# Nanobody design against charged multivesicular body protein 3

The target was charged multivesicular body protein 3 from Tritrichomonas foetus.

Target sequence: MMNQVVRLPEVQATMCKLQQEMQKSGIAQEMMDDAMDAIDDTEPEDQELATKLIYNQIVGEINKAGTKQIEPIPIDPTEIQENPELVKLAAS

Starting nanobody, numbered sequentially: EVQLVESGGGLVQAGGSLGLSCSASGLSSGFHTLGWYRQAPGKQREFVARIGTFGITNYADTVKGRFTISRDNAKNTVYLQMNSLKPEDTAVYYCSSKDSYGDEYWGQGTLVTVSS

This is the structural model for those sequences.
């Protein structure tokens, strides 16, 4: 659980849900740690969008493994295009 | 099967620059950490630099400000740009990868020699 780090409630809820799915899929905790570091390194006003992008990327990897199909969070692509940091994140 | 192949090593004068690359094959998409370690003769292998799945970088204190790690996910390639090289940087440099399940993979290494 991420109770030692203060973040926006939406970020914490989304990443807690993701951690549960990652544990079910056998993905190492280090990957969650890397994801949280990337969110924390993002400007506060962009953190919710960065969280959705990271969530969708990890969900994509879980879905490729073929055992479960988790729906991605909808993202308006126009919200990303003017932020080079988020464009990089989306391209990964 | 995962394969990591380093290139770019060679002989360079102190103060010079050298770029290393590591081509990765057999990895799952972009879901992995890539890094560089080095081992000088008679010493233990040491961490140099790491770039995480989502682009966060970390450096050993001895190389901060001189070395830059980057990755090209389309090519599955990690790079290490080494500037202001010192004789102490002489080592075999190893590419490493850690996948989403925690498994580690290593290249064969490339020799960098920095002459004074």
């Amino acid at each position: 659980m991420m109770n030692q780090v203060v973040r926006l409630p939406e970020v914490q809820a989304t990443m807690c849900k993701l951690q549960q799915e990652m544990q079910k899929s056998g993905i190492a905790q280090e990957m969650m740690d890397d994801a949280m570091d990337a969110i924390d390194d993002t400007e506060p006003e962009d953190q919710e969008l960065a969280t959705k992008l990271i969530y969708n990327q990890i969900v994509g990897e879980i879905n490729k493994a073929g055992t479960k199909q988790i729906e991605p969070i909808p993202i308006d692509p126009t919200e990303i295009q003017e932020n080079p940091e988020l464009v990089k994140l989306a391209a990964s | 099967e995962v394969q990591l192949v380093e290139s770019g090593g060679g002989l360079v004068q102190a103060g010079g620059s050298l770029g290393l690359s590591c081509s990765a094959s057999g990895l799952s998409s972009g879901f992995h950490t890539l890094g560089w370690y080095r081992q000088a003769p008679g010493k233990q292998r040491e961490f140099v630099a790491r770039i995480g799945t989502f682009g966060i970088t970390n450096y050993a204190d001895t190389v901060k400000g001189r070395f830059t790690i980057s990755r090209d996910n389309a090519k599955n390639t990690v790079y290490l740009q080494m500037n202001s090289l010192k004789p102490e940087d002489t080592a075999v440099y190893y590419c490493s990868s850690k996948d989403s399940y925690g498994d580690e993979y290593w290249g064969q290494g490339t020799l960098v020699t920095v002459s004074s």

All structures and binding effects described here were computed, and none is an experimental finding.

## CDR3 and the target's G26–E30 stretch

The nanobody substitution G102K was predicted to bind much more weakly than the starting design, the first incumbent. The glycine had only grazed target A28, and the lysine variant could not be placed reliably. This CDR3 position may lack room for a side chain, or need glycine's backbone freedom.

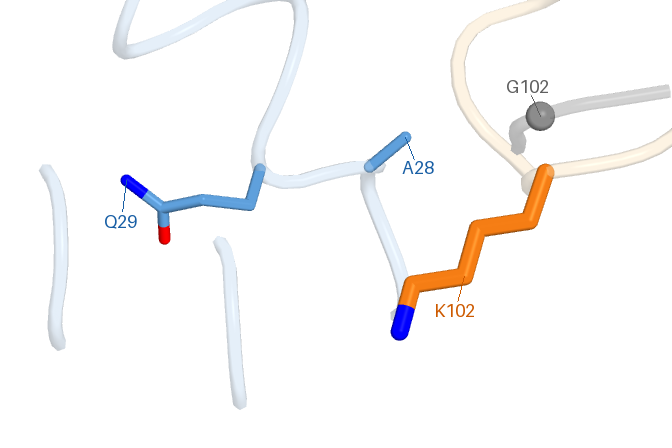
G102K near target A28 and Q29, with the old side chain in gray, the new one in orange and target residues in blue. The close-ups each come from a single predicted structure, whose polar contacts are dashed; some don't hold up in repeat predictions, and the text doesn't count them.

K98N sharply reduced predicted binding. K98, in CDR3, had lain against target E30 and formed a salt bridge with it. Asparagine is shorter and neutral, but the variant's binding geometry was too uncertain to show which difference mattered.

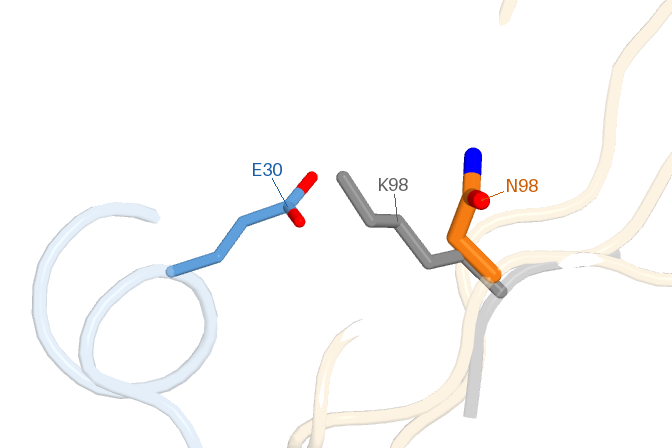
K98N laid onto the earlier design's pose, beside target E30.

With Y101H, predicted binding was essentially unchanged, and the incumbent kept its tyrosine. That CDR3 ring had rested on target G26 and I27, whereas histidine hydrogen-bonded to the G26 backbone. Nanobody F54 also lost contact with target A38. The new bond may have offset the lost packing.

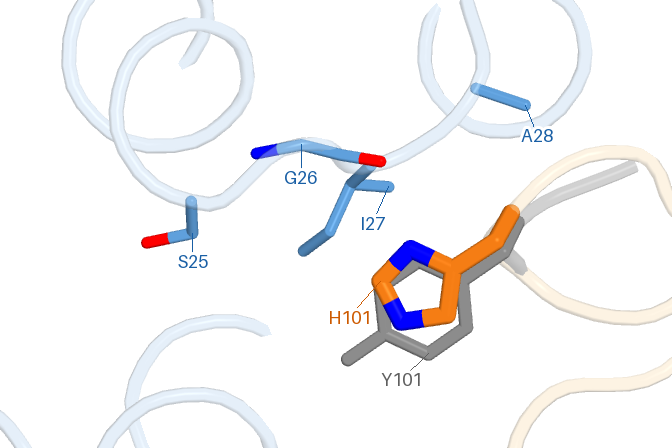
Y101H beside target S25, G26, I27 and A28.

K98Y was expected to hurt. A bulky, neutral ring could not reproduce the lysine's salt bridge to target E30, although no dependable model of the complex emerged to confirm the cause.

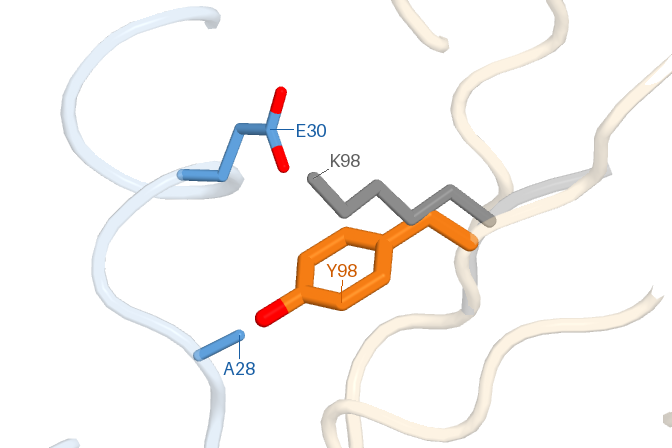
K98Y with target A28 and E30.

S100M improved predicted binding and became the incumbent. The CDR3 serine had made a backbone-to-backbone hydrogen bond with target A28. Methionine preserved it and also reached target I27 and E61, so the gain probably came from a flexible, nonpolar side chain covering surface that serine was too short to reach.

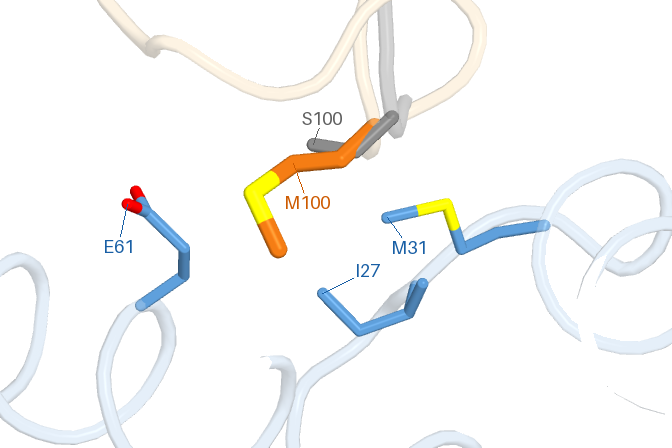
S100M with target I27, M31 and E61.

## CDR2 on the target helices, and the neighboring CDR3

F54I was predicted to bind far more weakly than the S100M incumbent. The CDR2 phenylalanine had nestled among target D34, A35, A38, I54 and I58, and without it the nanobody had no convincing placement. Isoleucine is also hydrophobic, which suggested that the site needed the reach and flat shape of a ring.

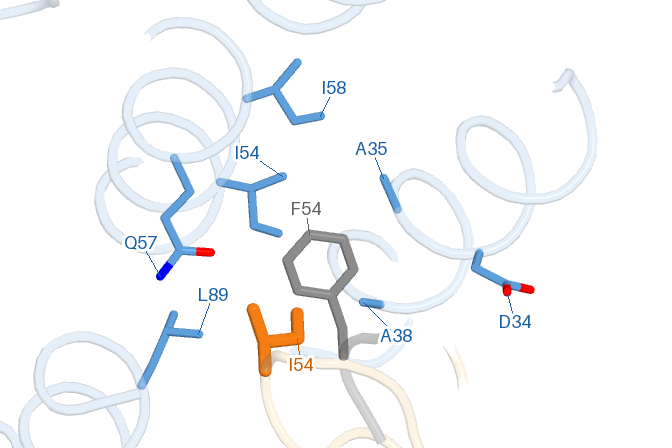
Nanobody F54I among target D34, A35, A38, I54, Q57, I58 and L89.

Predicted binding fell with I56W, also in CDR2. Isoleucine had touched target D37, A38 and D41, and tryptophan lost the D41 contact. Nanobody T53 also came away from target M31, and nanobody F54 from target I58, so the large indole may have disturbed the seating of the loop.

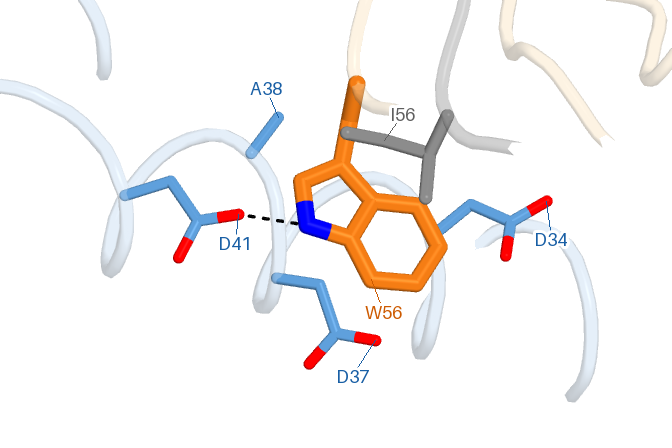
I56W alongside target D34, D37, A38 and D41.

G102L was expected to hurt badly. The glycine's faint contact with target A28 gave way to an unresolved binding mode. Both a charged and a nonpolar replacement had now fared poorly, pointing to space or backbone shape as the likely constraint.

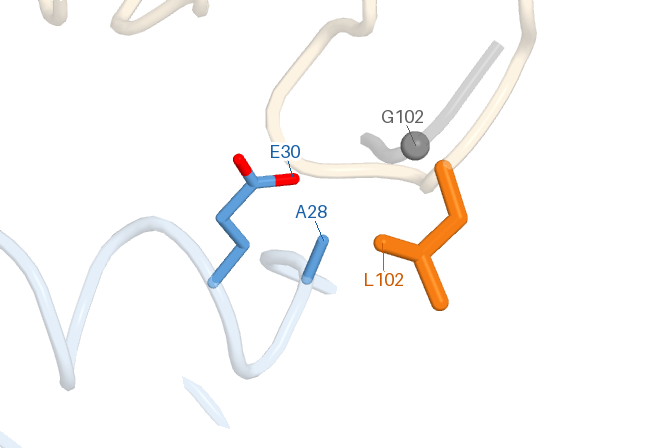
G102L superimposed on the earlier design's pose, with target A28 and E30.

F54V greatly reduced predicted binding. The variant had no trustworthy fit to the target. Like isoleucine, valine branches close to the backbone, and it probably could not span the patch from target D34 to I58 that phenylalanine had covered.

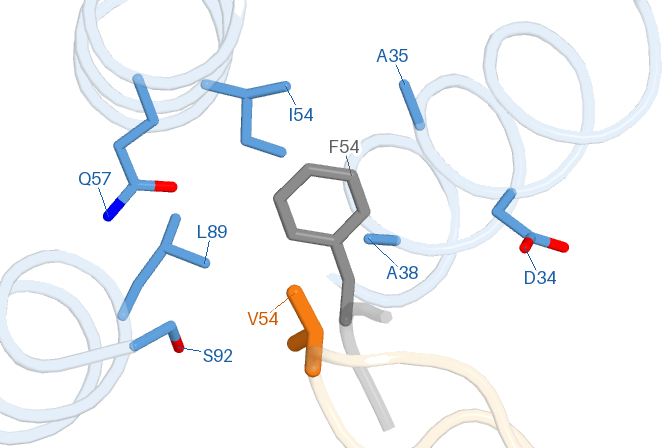
Nanobody F54V overlaid on the earlier design's pose, with target D34, A35, A38, I54, Q57, L89 and S92.

K98E left predicted binding about the same and was not carried forward. The salt bridge with target E30 was replaced by a close approach of like charges, while nanobody F54 gained contact with target L89. These contacts did not explain the tolerance. A long, flexible, charged side chain may have mattered more than the sign of its charge.

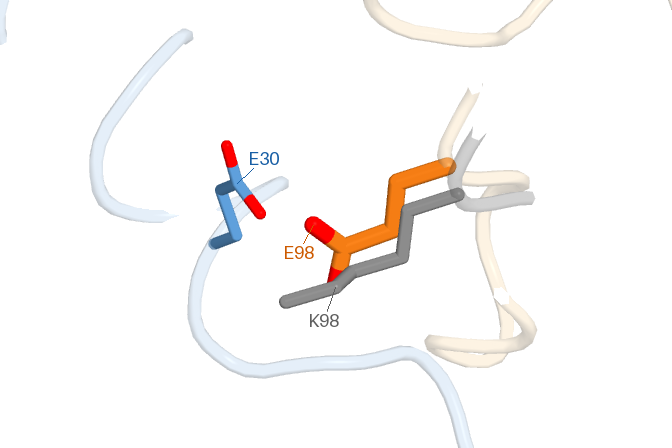
K98E next to target E30.

## CDR3 around target I27 and E30

M100Y was predicted to bind more weakly. Tyrosine retained methionine's contacts with target I27 and E61 and the backbone bond to A28, and added target M31. However, nanobody Y101 lost its hold on target I27, suggesting that the rigid ring fitted at its neighbor's expense.

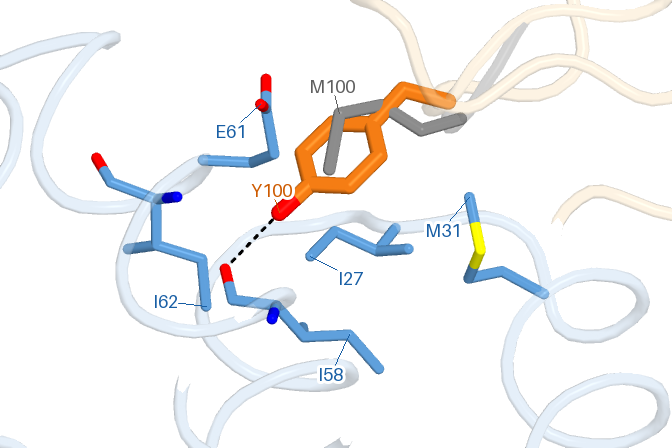
M100Y with target I27, M31, I58, E61 and I62.

Y101Q also reduced predicted binding. Tyrosine had leaned on target I27, whereas glutamine merely brushed target G26 and A28. Target M31 gained a contact with nanobody M100 and lost one with T53. The flexible amide seemed a poor replacement for a flat ring against this loop.

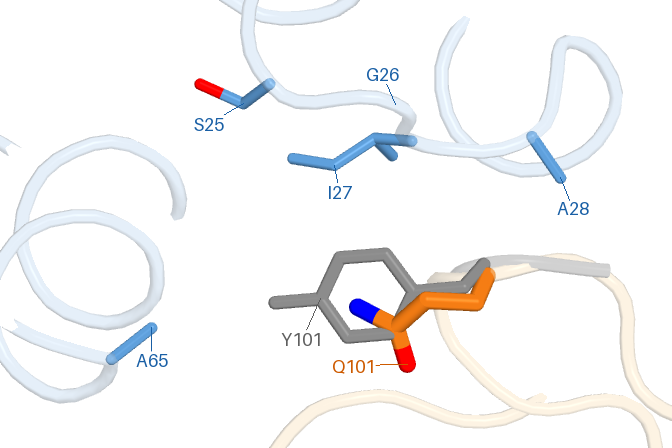
Y101Q with target S25, G26, I27, A28 and A65.

K98N, now made in the S100M background, was again expected to hurt severely. In place of a complex with a salt bridge to target E30 came one with no well-defined orientation. The methionine at nanobody position 100 had not made asparagine tolerable.

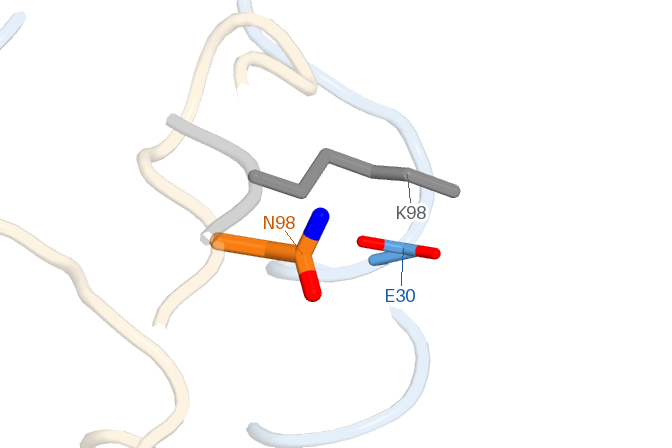
K98N near target E30.

Y101D caused a large drop in predicted binding. The variant could not be positioned with any certainty. Aspartate offered little nonpolar surface to replace tyrosine's contact with target I27, and it brought a negative charge to an already acidic target.

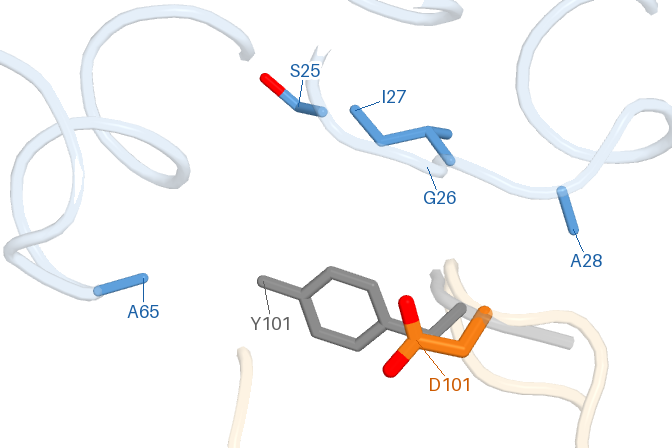
Y101D beside target S25, G26, I27, A28 and A65.

Y101N was likewise predicted to bind much more weakly, with its placement unsettled. Asparagine is neutral, so charge alone was unlikely to explain the aspartate result. Both short side chains probably covered the loop at target I27 poorly; of the replacements tried, only the histidine ring had matched tyrosine.

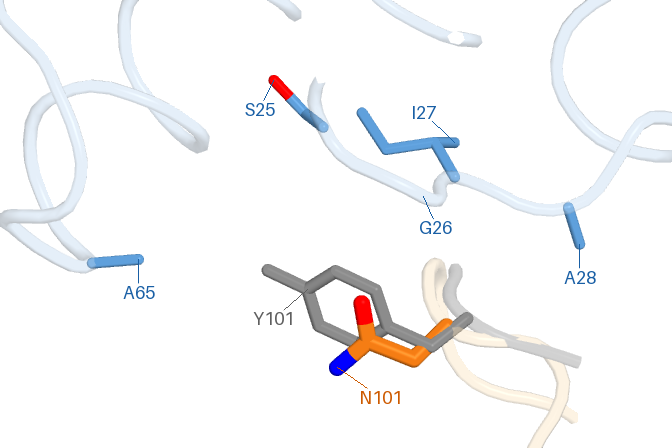
Y101N with target S25, G26, I27, A28 and A65.

## The CDR loops around target M31, Q57 and E61

Predicted binding was greatly reduced by F31D, in CDR1. Phenylalanine had sat against target M31, Q57, I58 and E61, and the variant yielded no credible arrangement. Aspartate would have removed hydrophobic packing and put a negative charge near target E61, either of which could account for the loss.

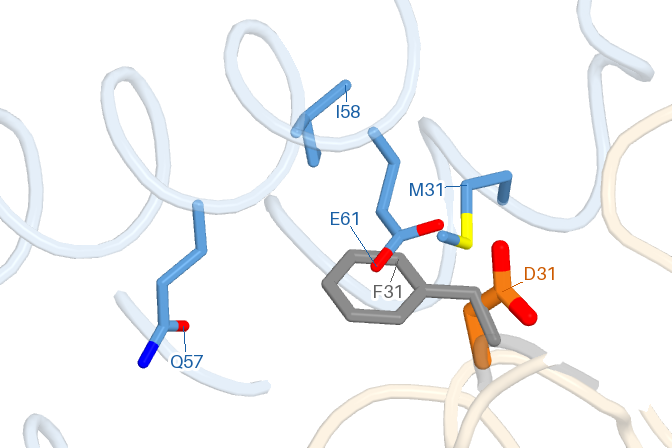
Nanobody F31D laid onto the earlier design's pose, with target M31, Q57, I58 and E61.

M100H was expected to hurt. Histidine kept the contact with target I27 and the backbone bond to A28, but traded target E61 for M31, and nanobody T53 lost touch with that same M31. As with tyrosine, a ring appeared to adapt to this space less well than methionine.

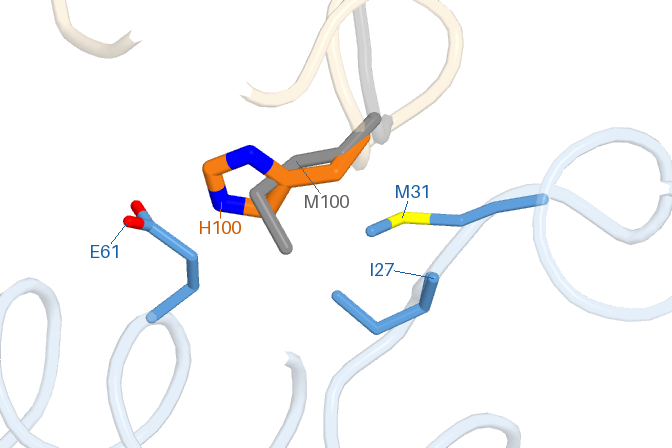
M100H with target I27, M31 and E61.

F54Y was predicted to bind much more tightly and became the incumbent, carrying S100M with it. Tyrosine kept phenylalanine's contacts with target A38 and I54, gave up D34, A35 and I58, reached L89 and S92, and hydrogen-bonded to Q57. The added hydroxyl plausibly anchored the ring while preserving its aromatic packing.

Nearby contacts shifted too, and may have contributed. The backbone of nanobody G30 gained a hydrogen bond to target E61, nanobody F31 exchanged target Q57 and E61 for M22, and nanobody T53 lost target M31.

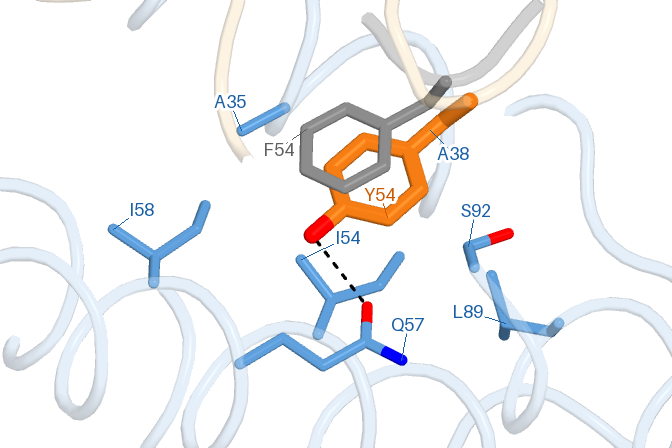
Nanobody F54Y among target A35, A38, I54, Q57, I58, L89 and S92.

G30I, in CDR1, sharply reduced predicted binding relative to the new incumbent. Glycine's backbone hydrogen bond to target E61 was replaced by simple contact with the isoleucine. Nanobody S29 gained a hydrogen bond to target E61, and nanobody F31 returned to target Q57 and E61, leaving M22. The branched side chain seemed to undo the CDR1 arrangement that had accompanied F54Y.

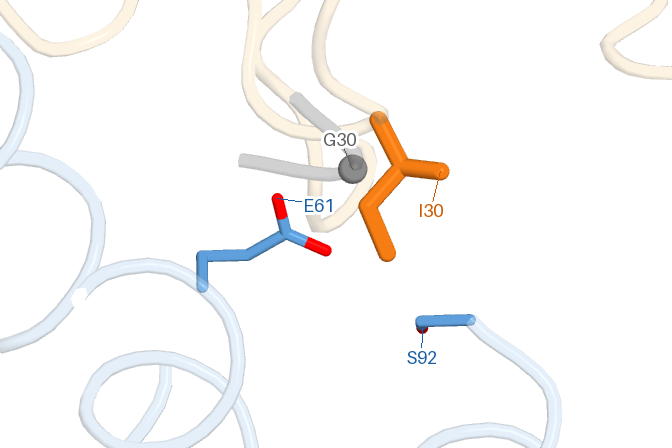
Nanobody G30I with target E61 and S92.

## The whole interface

The best design combined S100M and F54Y. It was predicted to bind much more tightly than the starting nanobody, although its modelled interface was only moderately certain.

Final sequence: EVQLVESGGGLVQAGGSLGLSCSASGLSSGFHTLGWYRQAPGKQREFVARIGTYGITNYADTVKGRFTISRDNAKNTVYLQMNSLKPEDTAVYYCSSKDMYGDEYWGQGTLVTVSS

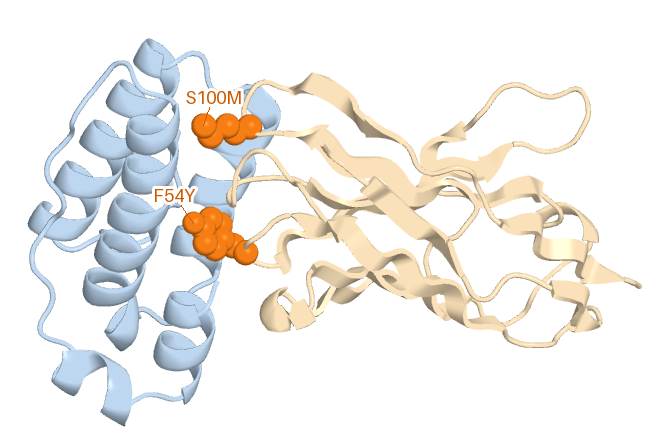
The final complex, with the target in pale blue, the nanobody in pale orange and side chains that differ from the start as orange spheres.

On the target's helices, the predictions favored aromatic side chains. Nanobody position 54 did best as tyrosine, lying against target A38, I54, L89 and S92 and hydrogen-bonding to Q57. Nanobody F31 covered the hydrophobic target residues M22, M31 and I58, and nanobody I56 suited target D37 and A38 better than tryptophan did.

At the target's G26–A28 loop, they favored a flexible methionine at nanobody position 100, touching target I27 and E61 while its backbone bonded to A28. Position 101 called for a ring, either tyrosine or, as tested in the starting design, histidine. Target E30 formed salt bridges with nanobody K98 and the never-varied R50, but the tolerance of K98E cautioned against treating the lysine's bridge as essential.

The predictions also favored keeping glycine at nanobody positions 30 and 102. The choices to avoid in the nanobody were branched aliphatic residues at 54, aspartate at 31, rings at 100, amides or aspartate at 101, and asparagine or tyrosine at 98.